# Nanobody substitutions against a DUF1491 protein

The target is a DUF1491 domain-containing protein from Alphaproteobacteria, possibly a single domain of it.

Target sequence: MEDILKSELIIKSVTRIAQREGVPIFILKKGDFDSGIILIKIDLLNGKGRLLRRNLSYSLDKDMSFVEFIKLHDSTELVYSDLNKLVENEVRIDPDIWVVEIEDKKGRNFFEYT

The binder is a nanobody (VHH), numbered sequentially along its chain.

Starting sequence: QVQLQESGGGLVQAGGSLRLSCAASGTLFNILAMGWYRQAPGKERELVASIASNGGTIYADSVKGRFTISRDNAKNTVYLQMNSLKPEDTAVYYCAVKKLSVTVPGLSDIYWGQGTQVTVSS

Co-folded model of the target and the binder:
Amino acid sequence: MEDILKSELIIKSVTRIAQREGVPIFILKKGDFDSGIILIKIDLLNGKGRLLRRNLSYSLDKDMSFVEFIKLHDSTELVYSDLNKLVENEVRIDPDIWVVEIEDKKGRNFFEYT
Amino acid sequence: QVQLQESGGGLVQAGGSLRLSCAASGTLFNILAMGWYRQAPGKERELVASIASNGGTIYADSVKGRFTISRDNAKNTVYLQMNSLKPEDTAVYYCAVKKLSVTVPGLSDIYWGQGTQVTVSS
């Protein structure tokens, strides 16, 4: 198995990248510092947002770990009330999950570069 | 509960300036950001400017270089200095406060002022 970065370190790295772009990031809920899944809420700053889950997956064919992002809704974007319901459900299912909010009008997933 | 009191709106000629103020009171723990949104008739509410608790600022592209957001932490007041106003800036301006939810883990809550009209005549 390949070594993986701790979730807290990933979030710190992404925070620095977003800050250089002038994009605020907030930690709304801390998760397990080592291996917590990262729930990414993207606030489009217009009453709507997107929700992604960052998973670490394993490929048996290549014998290596890889990162995948799962969009947690079918629509392109959600009004805040629906988005909040999805976040509540994810936290209930996995209390060790991180919830990180990116405030970006362009809707960018800054975690893609990790 | 957060209460927001806005002031400073009004009628101004194009090229002029206005300064909006918003004083926050009530339960002021865990503020993540304060800022201003605006809504023109027939349009969606849009962010104008925000200032995060760490001092980071966001501006809409349409106002960069003309508007400046600032914050007085001792007074829990946010200001929007609006210079070089254009008729396109005409809207109701809403103060907003984003807080970390203390009751539901992983959520943030947003509180709105009643809005103040800014009208820029040509």

The site spans strands bearing the hydrophobic Phe26 and Leu28 and the acidic Asp43, Glu101 and Glu103. Beside them lie a helical surface around Asn84, Val87 and Glu88, and loops carrying Pro24 and Leu45.

All structures and binding outcomes here are computed, and none has been tested experimentally. Each mutant is built on and compared with the running best, initially the starting design.

## Ala33Pro

The predicted effect of Ala33Pro on binding is a reduction. In CDR1, Ala33 grazes the target's Phe26, whereas proline makes no lasting contact. The binder shifts, and its Leu32, Leu47 and Pro105 lose their hold on the target's Phe26, Leu45 and Lys29, respectively. Proline's constrained backbone may distort the loop.

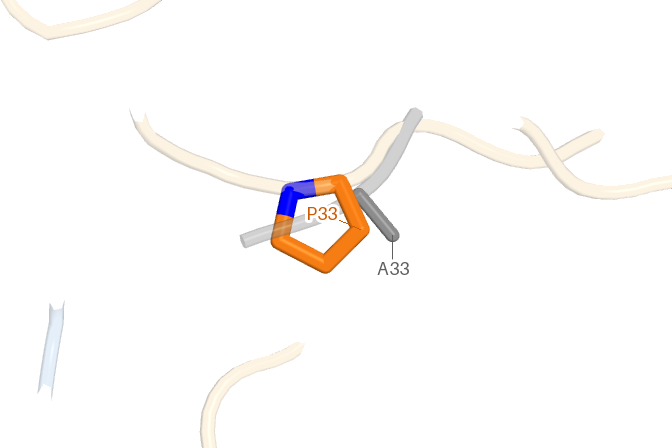
Ala33Pro, with the old binder overlaid on the new pose, the old side chain gray and the new one orange; target residues, blue in close-ups, are too distant to appear here. Throughout, dashed lines are the polar contacts of just the one model drawn; only those that persist from model to model count as bonds in the text.

## Leu32Ile and Gly106Pro

With Leu32Ile and Gly106Pro, predicted binding deteriorates sharply. Leu32 in CDR1 originally rests against the target's Phe26, while Gly106 in CDR3 skims Leu28, Lys29, Val87 and Val99. The mutant cannot be placed reliably on the target. Both substitutions restrict backbone freedom, but their effects cannot be separated here.

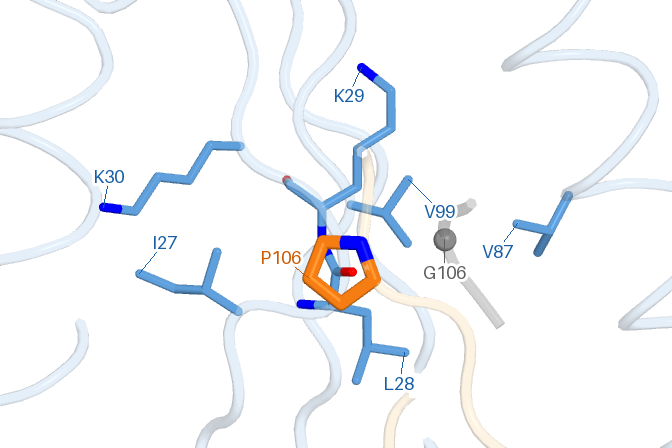
Gly106Pro, overlaid on the earlier pose, with target residues Ile27 to Lys30, Val87 and Val99.

## Ile58Ala

Ile58Ala destabilizes the modelled complex. Ile58 in CDR2 lies against the target's Pro24 and Leu45, while alanine only brushes Gly22 and Pro24. In CDR3, Pro105 also loses the target's Lys29, and Ser108 its hydrogen bond to Glu101. A methyl group seems too small to cover this hydrophobic patch.

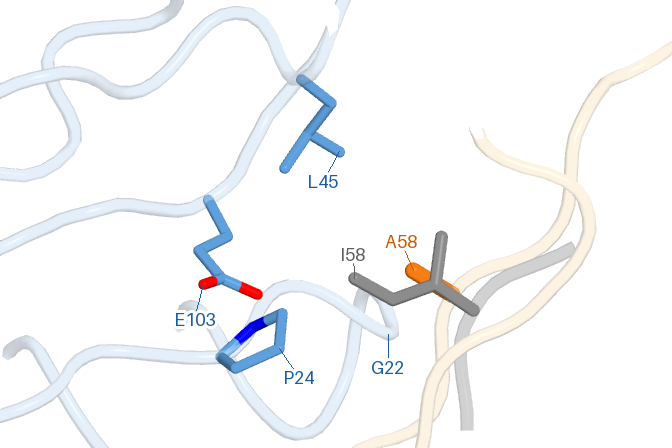
Ile58Ala with the target's Gly22, Pro24, Leu45 and Glu103.

## Leu100Ile

With Leu100Ile, the binder likely ranks alongside the running best. Leu100 in CDR3 sits against the target's Leu28, and isoleucine makes lighter contact with Ile27 and Leu28. The snugness of this contact appears to matter little. Leucine stays.

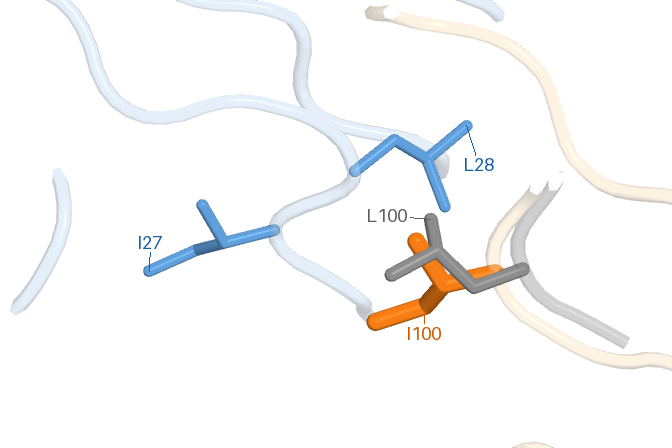
Leu100Ile with the target's Ile27 and Leu28.

## Ala33Ile

The Ala33Ile mutant is predicted to bind more strongly than the running best. Where alanine hardly reaches the target's Phe26, isoleucine settles against the ring, probably burying more nonpolar surface. This mutant becomes the running best.

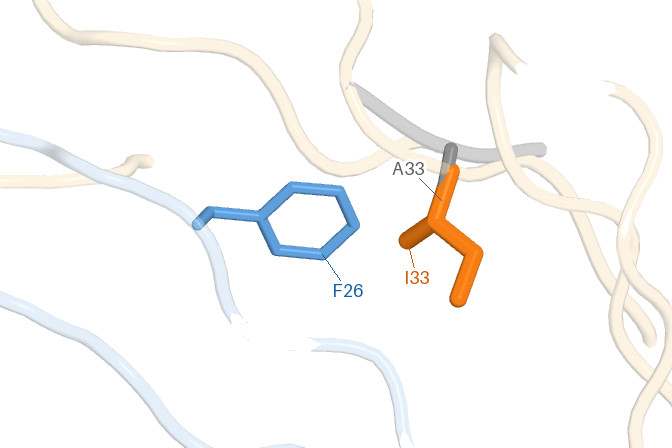
Ala33Ile with the target's Phe26.

## Leu107Ser

The Leu107Ser mutant is a weaker predicted binder than the running best. Leu107 in CDR3 leans on the target's helical residues Asn84 and Val87, but serine has only glancing contact with Leu28 and Asn84. A short polar side chain probably leaves Val87 uncovered.

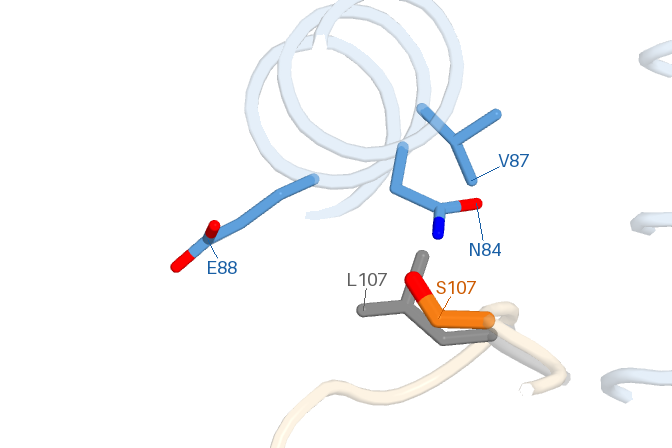
Leu107Ser with the target's Asn84, Val87 and Glu88.

## Gly106Pro

The computed effect of Gly106Pro alone is a reduction in binding. Proline keeps glycine's faint contact with the target's Leu28 and Lys29, but not with Val87 or Val99. Nearby, the binder's Val104 leaves the target's Glu88, Pro105 meets Glu88 and Val91, and Ser108 gains a backbone hydrogen bond to Asn84. These gains do not compensate, suggesting that CDR3 fits better with glycine's flexibility.

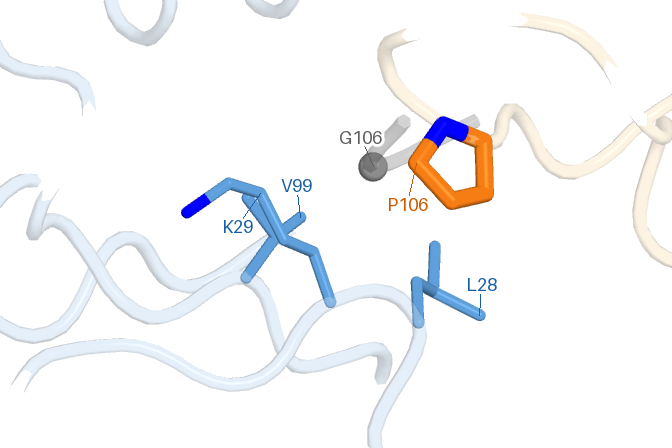
Gly106Pro with the target's Leu28, Lys29 and Val99.

## Ser108Val

With Ser108Val, predicted binding deteriorates. Ser108 in CDR3 both contacts the target's Leu28 and hydrogen-bonds to Glu101. Valine preserves the Leu28 contact but has no hydroxyl to offer the carboxylate, which likely explains the loss.

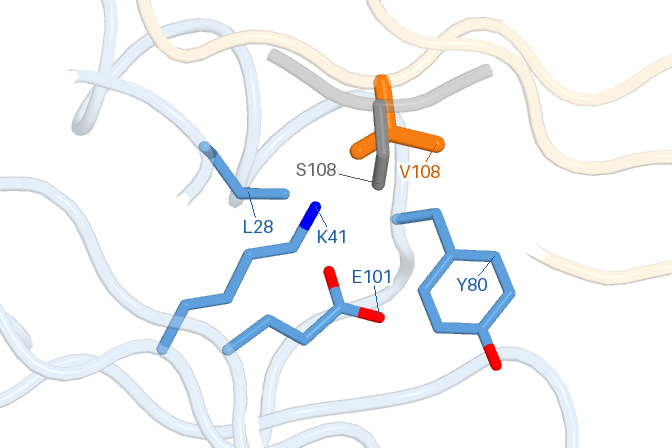
Ser108Val with the target's Leu28, Lys41, Tyr80 and Glu101.

## Leu32Phe and Gly106Ser

Leu32Phe with Gly106Ser severely destabilizes the modelled complex, leaving no dependable binding arrangement. Phenylalanine could be too bulky where Leu32 meets the target's Phe26, or serine could crowd the space Gly106 occupies near Leu28 and Val99. Neither is tested alone, so the cause stays open.

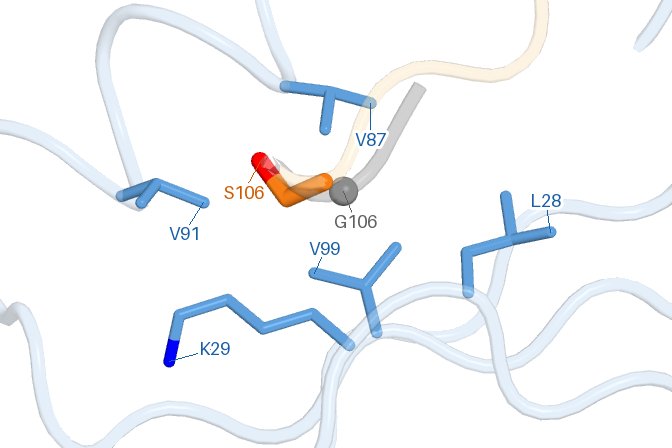
Gly106Ser with the target's Leu28, Lys29, Val87, Val91 and Val99.

## Val104Ile

With Val104Ile, the binder likely ranks level with the running best. Both side chains at this CDR3 position rest on the target's Glu88. The binder's Ser108 picks up a hydrogen bond to the target's Lys41, without clear benefit. Valine is retained.

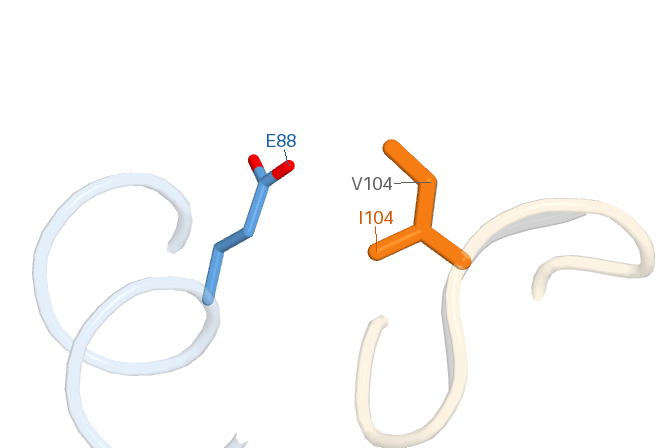
Val104Ile with the target's Glu88.

## Ser108Arg

The Ser108Arg mutant is predicted to bind far less strongly than the running best. Serine fits between the target's Leu28 and Glu101, but with arginine the complex has no credible placement. Although acidic residues are close, the long side chain may lack room, and the target's Lys41 may repel it.

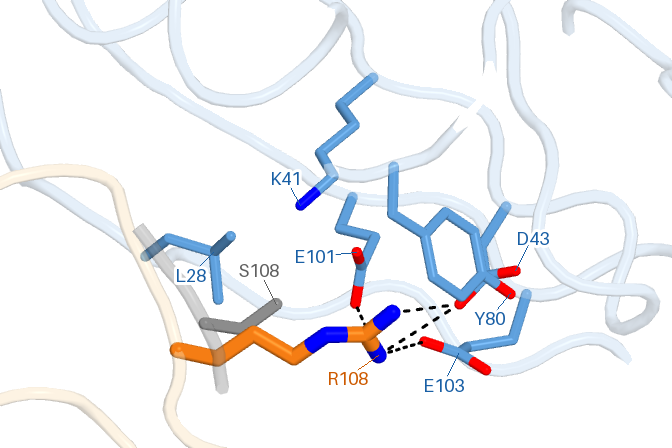
Ser108Arg with the target's Leu28, Lys41, Asp43, Tyr80, Glu101 and Glu103.

## Ile33Phe and Lys98Asn

The mutant combining Ile33Phe and Lys98Asn is a much weaker predicted binder, and its position on the target is uncertain. Beforehand, Ile33 contacts the target's Phe26, and Lys98 in CDR3 forms salt bridges with Asp43, Glu101 and Glu103. Asparagine lacks lysine's charge and reach, though crowding by the new phenylalanine could also contribute.

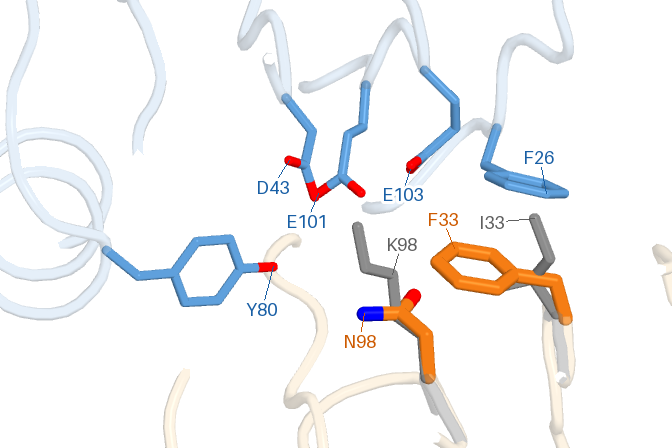
Lys98Asn and Ile33Phe, overlaid on the earlier pose, with the target's Phe26, Asp43, Tyr80, Glu101 and Glu103.

## Lys98Ile

The predicted effect of Lys98Ile on binding is a large reduction. The salt bridges to the target's Asp43, Glu101 and Glu103 vanish, isoleucine finds no stable partner, and the binder adopts a different pose. This single substitution suggests that a positive charge at the acidic cluster anchors the interface.

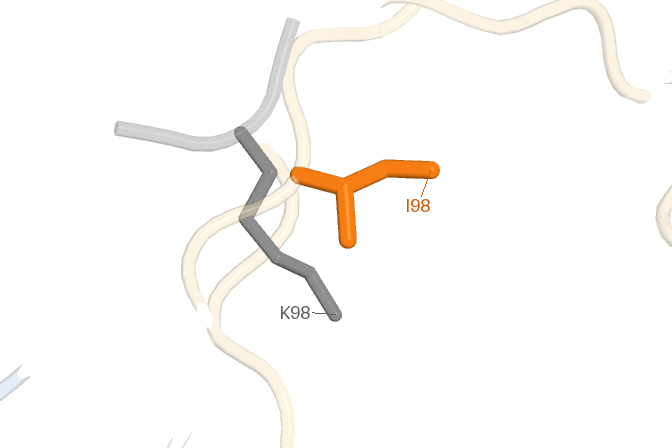
Lys98Ile, with the old binder overlaid on the new pose and no target residue near enough to draw.

## Ile58Leu

With Ile58Leu, predicted binding holds steady. Leucine trades isoleucine's close contact with the target's Pro24 for light touches on Gly22 and Leu45, and the binder's Ser108 gains a hydrogen bond to the target's Lys41. Given the alanine result, hydrophobic bulk seems more important here than exact shape. Isoleucine stays.

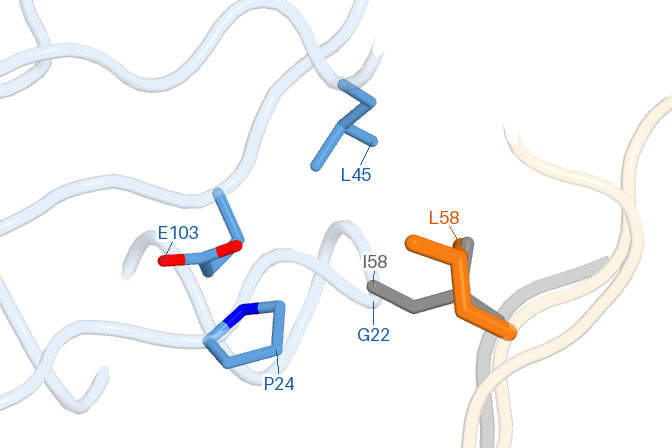
Ile58Leu with the target's Gly22, Pro24, Leu45 and Glu103.

## Gly56Ile

Gly56Ile stabilizes the modelled complex. Gly56 in CDR2 has no persistent target contact, while isoleucine reaches Gln19, Gly22 and Pro24. The binder's Tyr59 also gains a backbone hydrogen bond to the target's Lys105. The added packing apparently outweighs both the approach of the binder's Lys64 to the like-charged Lys105 and the loss of a salt bridge between binder Glu44 and target Lys48. This mutant becomes the running best.

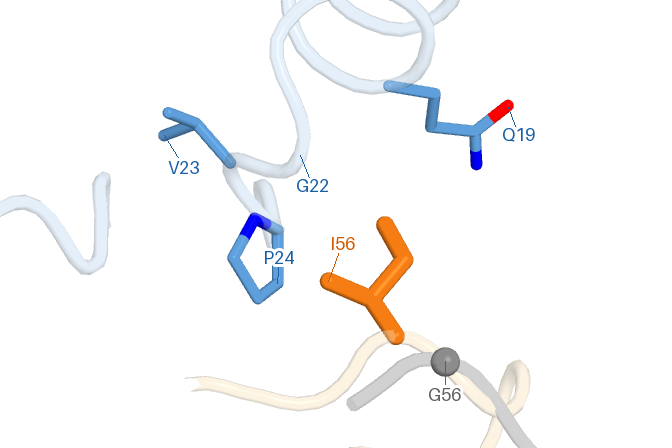
Gly56Ile with the target's Gln19, Gly22, Val23 and Pro24.

## Ile33Ser and Ile110Tyr

With Ile33Ser and Ile110Tyr, the binder likely ranks above the running best. Ile33 lies against the target's Phe26 and Glu103; serine gives up that packing and hydrogen-bonds to Glu103. In CDR3, Tyr110 keeps isoleucine's contact with the target's Tyr80 and adds a hydrogen bond to Asp43. Elsewhere, the binder's Ile58 meets the target's Lys105, Lys98 nestles against Glu101, and Ser108 hydrogen-bonds to Lys41.

Both new hydroxyls suit the acidic surface, but neither substitution can be credited individually. The pair is carried forward.

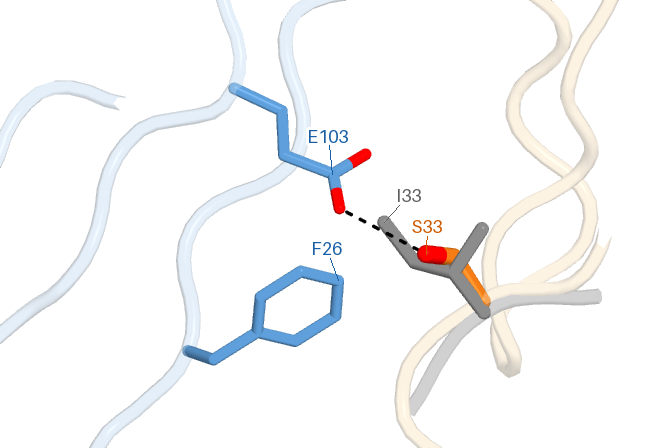
Ile33Ser with the target's Phe26 and Glu103.

## Leu32Gly and Ile56Glu

The mutant with Leu32Gly and Ile56Glu is predicted to bind less strongly than the running best. Glycine gives up the target's Phe26 and only skims Glu103. Glutamate abandons Gln19, Gly22 and Pro24 for a faint contact with Lys105.

The binder shifts: its Ser33 now bonds to Glu103 through the backbone, Leu47 moves from the target's Leu45 to Asn46, Ala52 loses Pro24, and Tyr37 hydrogen-bonds to the target's Gly47 backbone. Lost hydrophobic packing at either substituted position could explain the decline. Neither change is kept.

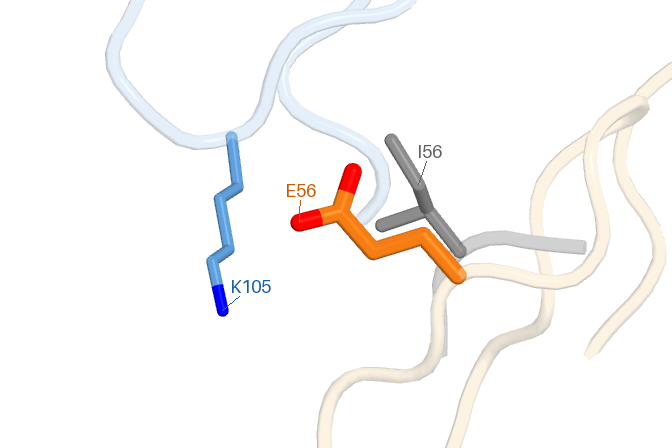
Ile56Glu, with the old binder overlaid on the new pose, near the target's Lys105.

## Final design

The best design overall carries Ala33Ser, Gly56Ile and Ile110Tyr. Its interface is modelled with confidence, and its predicted binding is far better than at the start.

Final sequence: QVQLQESGGGLVQAGGSLRLSCAASGTLFNILSMGWYRQAPGKERELVASIASNGITIYADSVKGRFTISRDNAKNTVYLQMNSLKPEDTAVYYCAVKKLSVTVPGLSDYYWGQGTQVTVSS

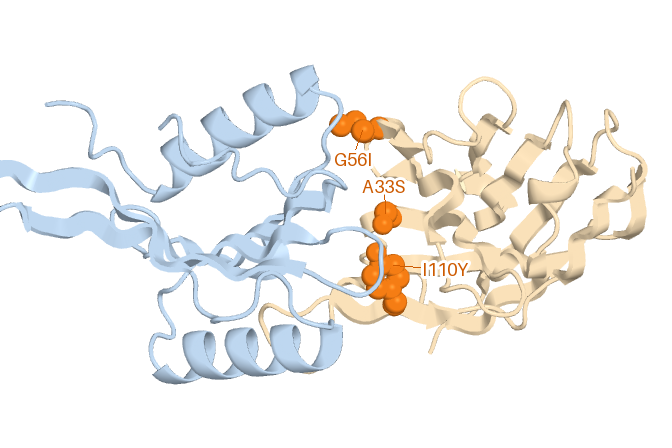
The final complex, with the target pale blue, the binder pale orange and side chains that differ from the start as orange spheres.

## What the target wants

The predictions favor lysine at binder position 98, facing the target's Asp43, Glu101 and Glu103, with hydroxyl groups around it: a small serine at 108 and, as a pair, Ser33 and Tyr110. Position 33 can also use isoleucine against the target's Phe26, which does better than alanine.

Around this polar center, they favor sizeable aliphatic side chains: isoleucine at 56 and isoleucine or leucine at 58 for the target's Pro24 loop, and leucine at 107 for the helix at Val87. Leu32, against the target's Phe26, is prudent to keep, although it is only ever changed in combination. Positions 100 and 104 tolerate isoleucine without gain.

The predictions disfavor removing the charge at 98, proline at 33 or in place of Gly106, valine or arginine at 108, and small side chains at 58 or 107.